User: How can a binder grip a surface made largely of glycine-rich strands and loops, dotted with charged side chains? The target is a TonB C-terminal domain-containing protein from Myxococcota, and the binder is a 71-residue minibinder.

Target: MKVANIGMHIGGGPHDDHTKEPIKRSVAPHFDDFRRCFALAEAPAKGGDFGIDLRIEKDGGKAEVRKPRTAIKGEAFTKCVVGVFERIDFLKPRRGPTVVSYSLRFTP

Starting binder: QLIKFSDFPSYEAFLLLRDFFFEALNVLGNDDELRKLYREFMSSDDTSPEYFDKKYSKLYNVIKKIIKEKQ

Predicted starting complex, target first:
């Protein structure tokens, strides 16, 4: 079972590696947690994508987590992934308050 | 094209197109071309209306192809 970030979009930009890097570093330690969540999926053999929106305050810390989007079935799975994002302590974003659309791909 | 993305602020255009992609993924499932196109969209740094119009056109064509194959 593999989990990968397949991309992110920064609301209002800029859309460069410098802006995205603190977010990538903040999420990176939690990929084993995302992988463990997949055990709660109702049809795990299919895999699929999981999208989420994050709002990170100018000083970092816990993000506001909104609008989980996934075709992977299982309410417990969705709650698990949302919970992992809610527990992330985000590094200070480089451009002040930052809104992110973040996407994961779960591959069995 | 049914939607012209130059009519929207850049972030709203991104969100609208993202929602179209995710609806297609939910309905049409694990089509390789659709999954590749979504990854390209989510990994791109381009936020121009021309880019969004191009991606929307490609998404539309992929959806048409999948629907035709089911007939």
């Amino acid at each position: 079972m593999k989990v990968a970030n397949i991309g992110m979009h920064i609301g209002g930009g800029p859309h460069d590696d410098h802006t995205k890097e603190p977010i990538k570093r903040s999420v990176a330690p939690h990929f084993d947690d995302f992988r463990r969540c997949f055990a709660l999926a109702e049809a795990p053999a299919k895999g699929g994508d999981f999208g989420i929106d994050l709002r990170i305050e100018k000083d970092g810390g816990k993000a506001e987590v909104r609008k989980p989007r996934t075709a992977i079935k299982g309410e417990a799975f969705t709650k698990c992934v949302v919970g992992v994002f809610e527990r992330i302590d985000f590094l200070k974003p480089r451009r002040g308050p930052t809104v992110v659309s973040y996407s994961l791909r779960f591959t069995p | 094209q049914l939607i012209k993305f130059s009519d929207f602020p850049s972030y709203e255009a991104f969100l609208l197109l993202r929602d179209f992609f995710f609806e297609a993924l939910n309905v049409l499932g694990n089509d390789d071309e659709l999954r590749k196109l979504y990854r390209e969209f989510m990994s791109s740094d381009d936020t121009s209306p021309e880019y969004f119009d191009k991606k929307y056109s490609k998404l539309y064509n992929v959806i048409k192809k999948i629907i035709k194959e089911k007939q």

Advisor: Glycines leave backbone exposed for close packing, while charged groups need water or suitable partners. All structures and binding outcomes here are computed, not measured. Each mutant of the binder is compared with the template, the best design so far.

User: Binder Arg39 lies against target Ile6, near Arg105, while Asp45 touches target His15 and forms a salt bridge with Lys20. Is R39Y+D45E predicted to outperform the template?

Advisor: No, it is predicted to underperform badly. It cannot be placed reliably on the target, so neither mutation can be singled out.

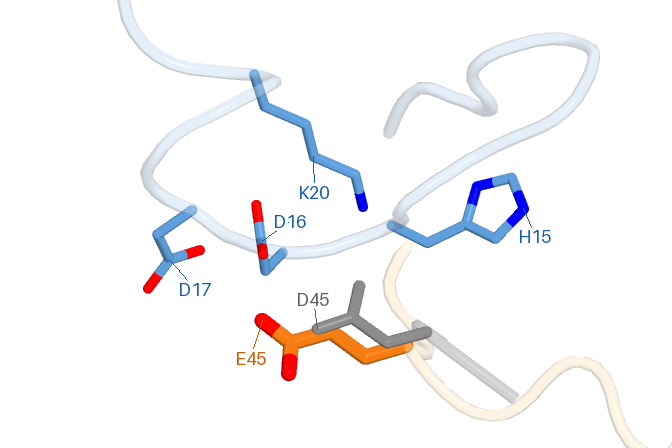
D45E near target His15, Asp16, Asp17 and Lys20, with the old side chain gray, the new one orange and target residues blue. These views use one predicted model apiece and draw its polar contacts as dashes; some don't hold up in repeat predictions, and the text doesn't count them.

User: Phe22 rests on target Asp49, Arg69 and Thr70. Arg35 touches the similarly charged target Arg105 and makes a backbone hydrogen bond to it. What happens to affinity with F22Y+R35D?

Advisor: Predicted affinity falls sharply, and the binding mode is uncertain. The added hydroxyl may fit poorly, or aspartate may unsettle the second helix.

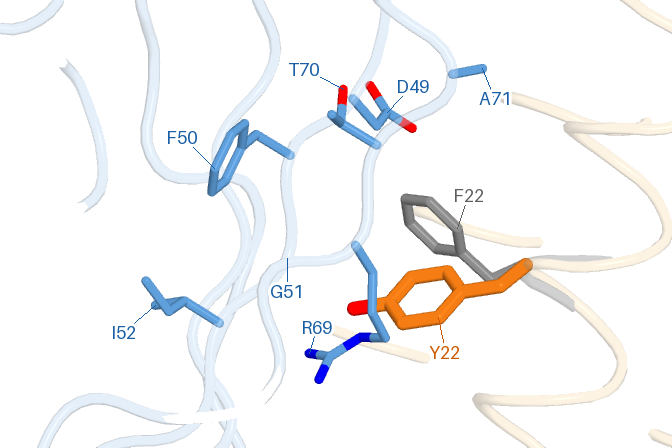
F22Y, overlaid on the template's pose, near target Asp49, Gly51, Arg69 and Thr70.

User: Tyr11 covers target His9 and Gly11. Does Y11W+F22A, which also replaces the ring beside target Arg69, enhance binding?

Advisor: No, predicted binding is greatly diminished, with no dependable placement. Alanine probably leaves a gap, though tryptophan's bulk could also matter.

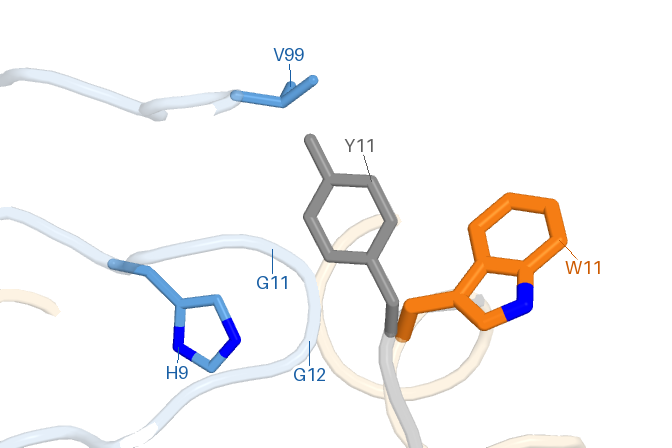
Y11W, overlaid on the template's pose, near target His9, Gly11 and Gly12.

User: Y11E+L25M replaces that same tyrosine and a leucine that grazes target Asp49. Does it retain, exceed or fall short of the template's binding?

Advisor: It exceeds it in the prediction and becomes the template. Glu11 hydrogen-bonds to target His9 and the Gly12 backbone, while Met25 settles against Asp49. Either the polar bonds or the closer packing could explain the gain.

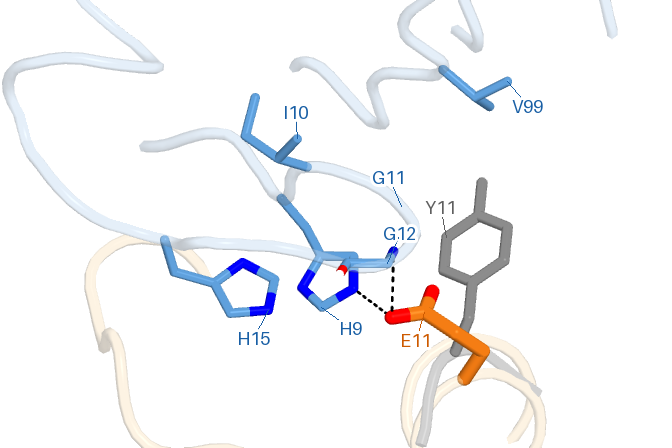
Y11E near target His9, Gly11 and Gly12.

User: Besides Glu11, Phe22 and Arg35, there is Phe14, lying against target His9 and Ser101. What does E11P+F14L+F22M+R35E do to the strength of the complex?

Advisor: It is predicted to weaken it greatly, leaving no clear arrangement. Two aromatic rings disappear and proline may distort the first helix, but the effects are inseparable.

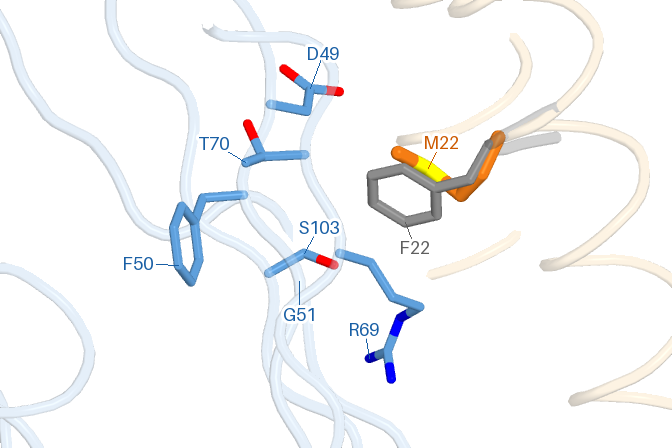
F22M, overlaid on the template's pose, near target Asp49, Gly51 and Arg69.

User: Asn30 skims target Lys46, Gly47 and Gly48. Met42 covers target Gly7, Met8 and Ser103, bonding backbone to backbone with Met8. Does E11F+N30E+R35Y+M42E outperform the template?

Advisor: No, it is expected to do far worse. Phe11 touches target His9 without hydrogen bonding, and Glu30 and Tyr35 make only glancing contact. Glu42 bonds to target His9 and Ser103, but methionine's packing is gone, and binder Tyr38 loses its hold on target Ile6 and Ser103. A charge may be costly on that strand surface.

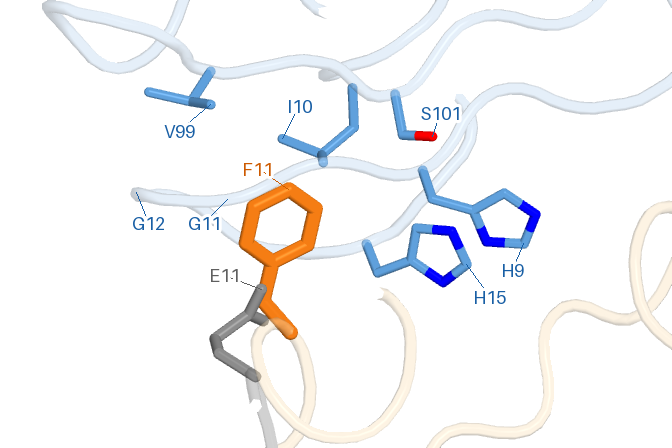
E11F near target His9, Ile10, Gly11 and Val99.

User: What happens to affinity when R35V+D45S replaces the partners of target Arg105 and Lys20?

Advisor: Computed affinity drops steeply, and the binder has no trustworthy position. Valine's poor helix propensity or the removal of the salt bridge might contribute.

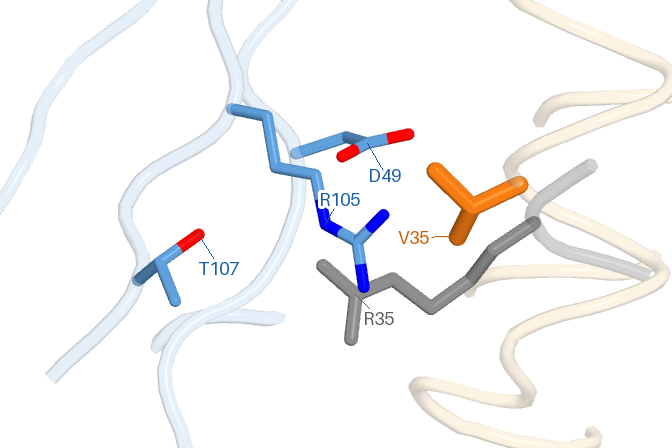
R35V near target Asp49, Arg105 and Thr107.

User: Is binding enhanced by R35L alone, replacing the arginine against target Arg105?

Advisor: Yes, predicted binding is enhanced, and this becomes the template. Leu35 keeps the backbone hydrogen bond. It probably helps by removing charge repulsion with a side chain that also suits a helix.

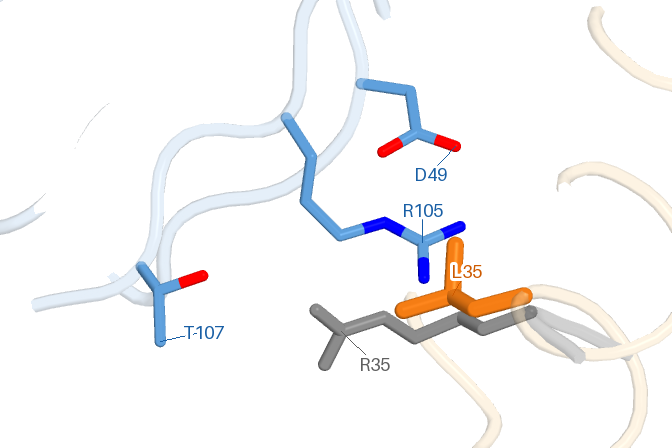
R35L near target Asp49, Arg105 and Thr107.

User: Arg39 also sits near target Arg105, leaning on Ile6. Does R39A retain the template's binding?

Advisor: It retains it in the prediction, and the template stays. Ala39 only brushes those residues. Lost packing may offset relieved repulsion, or this side chain may matter little.

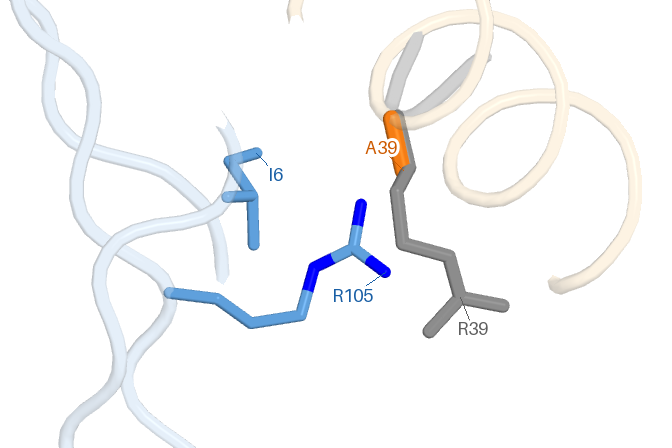
R39A near target Ile6 and Arg105.

User: Leu2, Asp7 and Phe8 have no steady target partners, while Thr47 touches target His15. What does L2N+D7N+F8Y+T47V do to the complex?

Advisor: It is predicted to strengthen it, and all four mutations carry forward. Val47 contacts both target His9 and His15, although Asp45 loses target His15 and Lys20, and Phe14 loses Ser101. Valine's nonpolar contact is a plausible cause, but the other three mutations, still away from the target, could act indirectly.

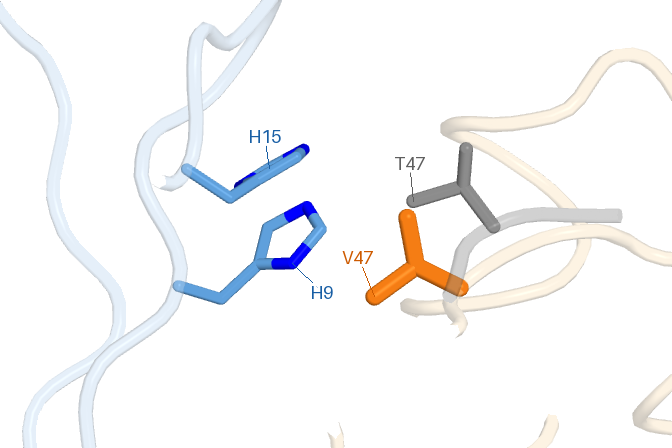
T47V near target His9 and His15.

User: Gln1 makes no lasting contact, and Glu11 bonds to target His9 and Gly12. Does Q1M+E11Y outperform the template?

Advisor: No, they are predicted to perform alike, so the template stays. Tyr11 rests on target His9 and Gly11, and Phe14 regains Ser101. Glutamate's hydrogen bonds therefore seem replaceable by packing.

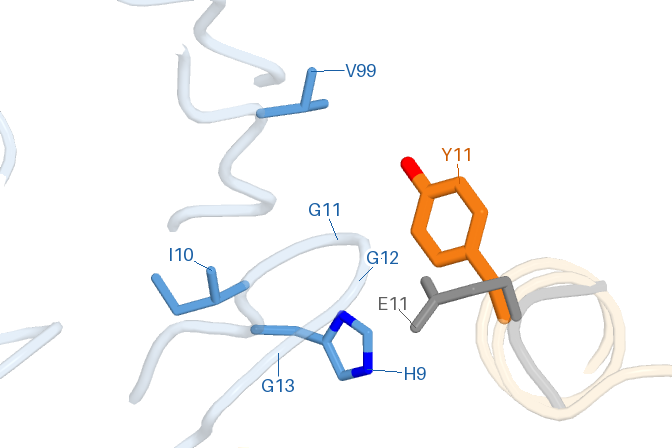
E11Y near target His9, Gly11 and Gly12.

User: Leu35 makes its backbone bond to target Arg105. What happens to affinity with L35E?

Advisor: Predicted affinity falls. Glu35 keeps that bond but forms no salt bridge, and Val47 loses target His15. Nearby target Asp49 may repel the glutamate, so charge here seems unhelpful whichever its sign.

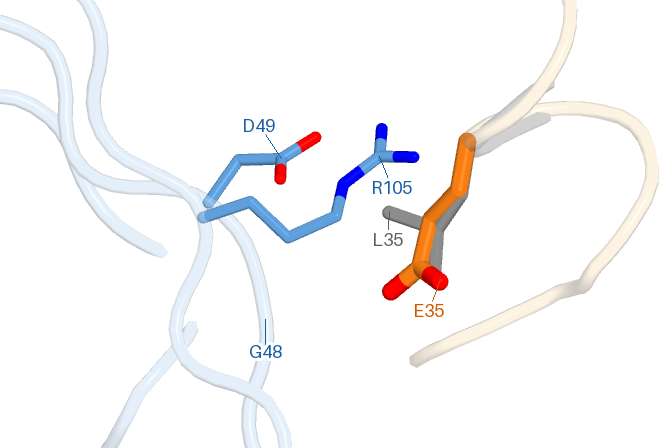
L35E near target Gly48, Asp49 and Arg105.

User: Is binding enhanced by L35F+V47N, which changes that leucine and the valine against target His9 and His15?

Advisor: No, modelled binding is much diminished. Phe35 meets target Ile6 and Arg105, but Asn47 has no steady partner and the binder shifts. Despite some new contacts, hydrogen bonds from Glu11 to target His9 and from Asn26 to target Thr70 break. Either the ring's bulk or the loss of valine could be responsible.

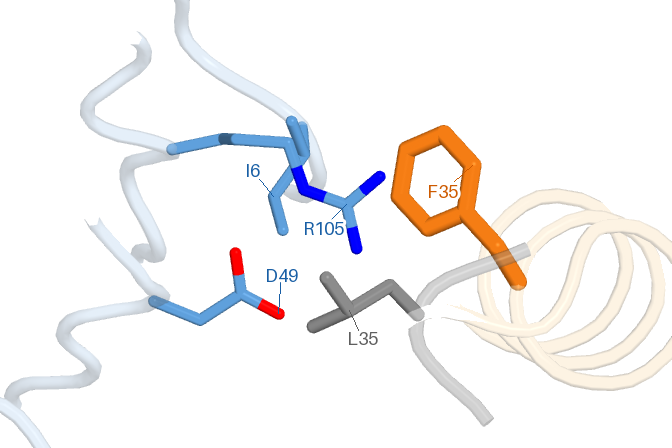
L35F near target Ile6, Asp49 and Arg105.

User: Phe22 spans target Asp49, Gly51, Arg69 and Thr70. Does F22E retain, exceed or fall short of the template's binding?

Advisor: It falls far short in the prediction, with no credible docking. This single mutation shows the position matters. A flat ring probably suits the surface exposed at target Gly51, whereas glutamate would bring charge beside Asp49.

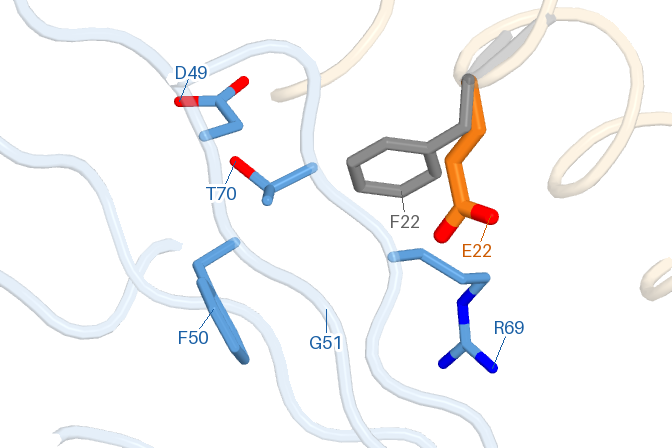
F22E, overlaid on the template's pose, near target Asp49, Gly51, Arg69 and Thr70.

User: Arg18 forms a salt bridge with target Asp53, bonds to Ser101 and lies against Arg69. Met25 now only grazes target Asp49 and Ala71. What does R18H+F22L+M25R+L35G do to the complex?

Advisor: It is predicted to weaken it severely, leaving the geometry unresolved. Losing the salt bridge, losing the ring and putting glycine in a helix are all possible causes.

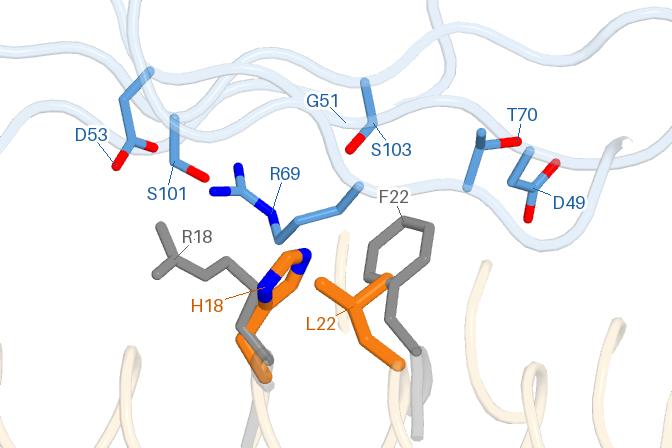
F22L and R18H, overlaid on the template's pose, near target Asp49, Gly51, Asp53, Arg69 and Ser101.

User: Tyr38 covers target Ile6, Asp49 and Ser103, hydrogen-bonding to the serine, and Phe14 touches target His9. Does E11D+F14N+L35M+Y38E outperform the template?

Advisor: No, it is predicted to fare far worse, without a convincing placement. Replacing two rings with polar groups probably sacrifices packing, though no mutation is isolated.

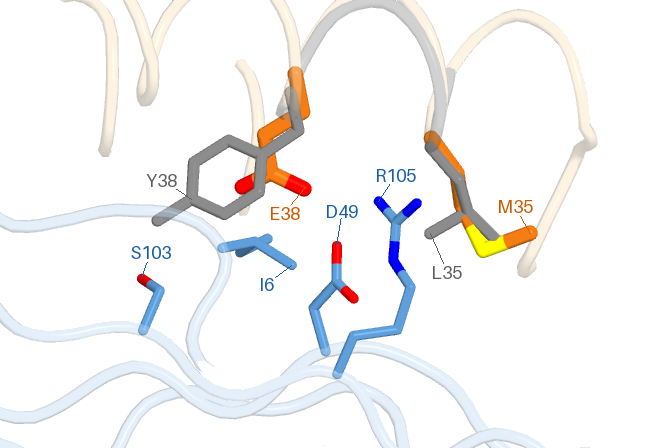
Y38E and L35M, overlaid on the template's pose, near target Ile6, Asp49, Ser103 and Arg105.

User: Which design is best overall, and what does this target want?

Advisor: The best carries L2N+D7N+F8Y+Y11E+L25M+R35L+T47V. It is predicted to bind far better than the start, with a confidently modelled interface.

Final binder: QNIKFSNYPSEEAFLLLRDFFFEAMNVLGNDDELLKLYREFMSSDDVSPEYFDKKYSKLYNVIKKIIKEKQ

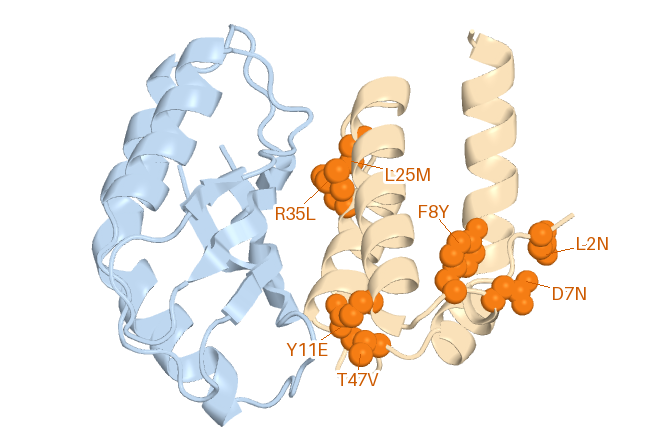
The final complex, with the target pale blue, the binder pale orange and side chains that differ from the start as orange spheres.

The predictions favor phenylalanine at binder position 22, over target Gly51, and leucine at 35, beside target Arg105. They also support keeping Phe14 against target His9, Arg18 paired with target Asp53, and Tyr38 and Met42 across the strands around target Ser103, though these were changed only in combinations. Valine at 47 appears to suit the target's histidines. Position 11 accepts glutamate or tyrosine, and position 39 tolerates alanine. The predictions argue against charge at 22 or 35 and, less certainly, against a bulky ring at 35 or trading the interface's aromatic and nonpolar side chains for polar ones.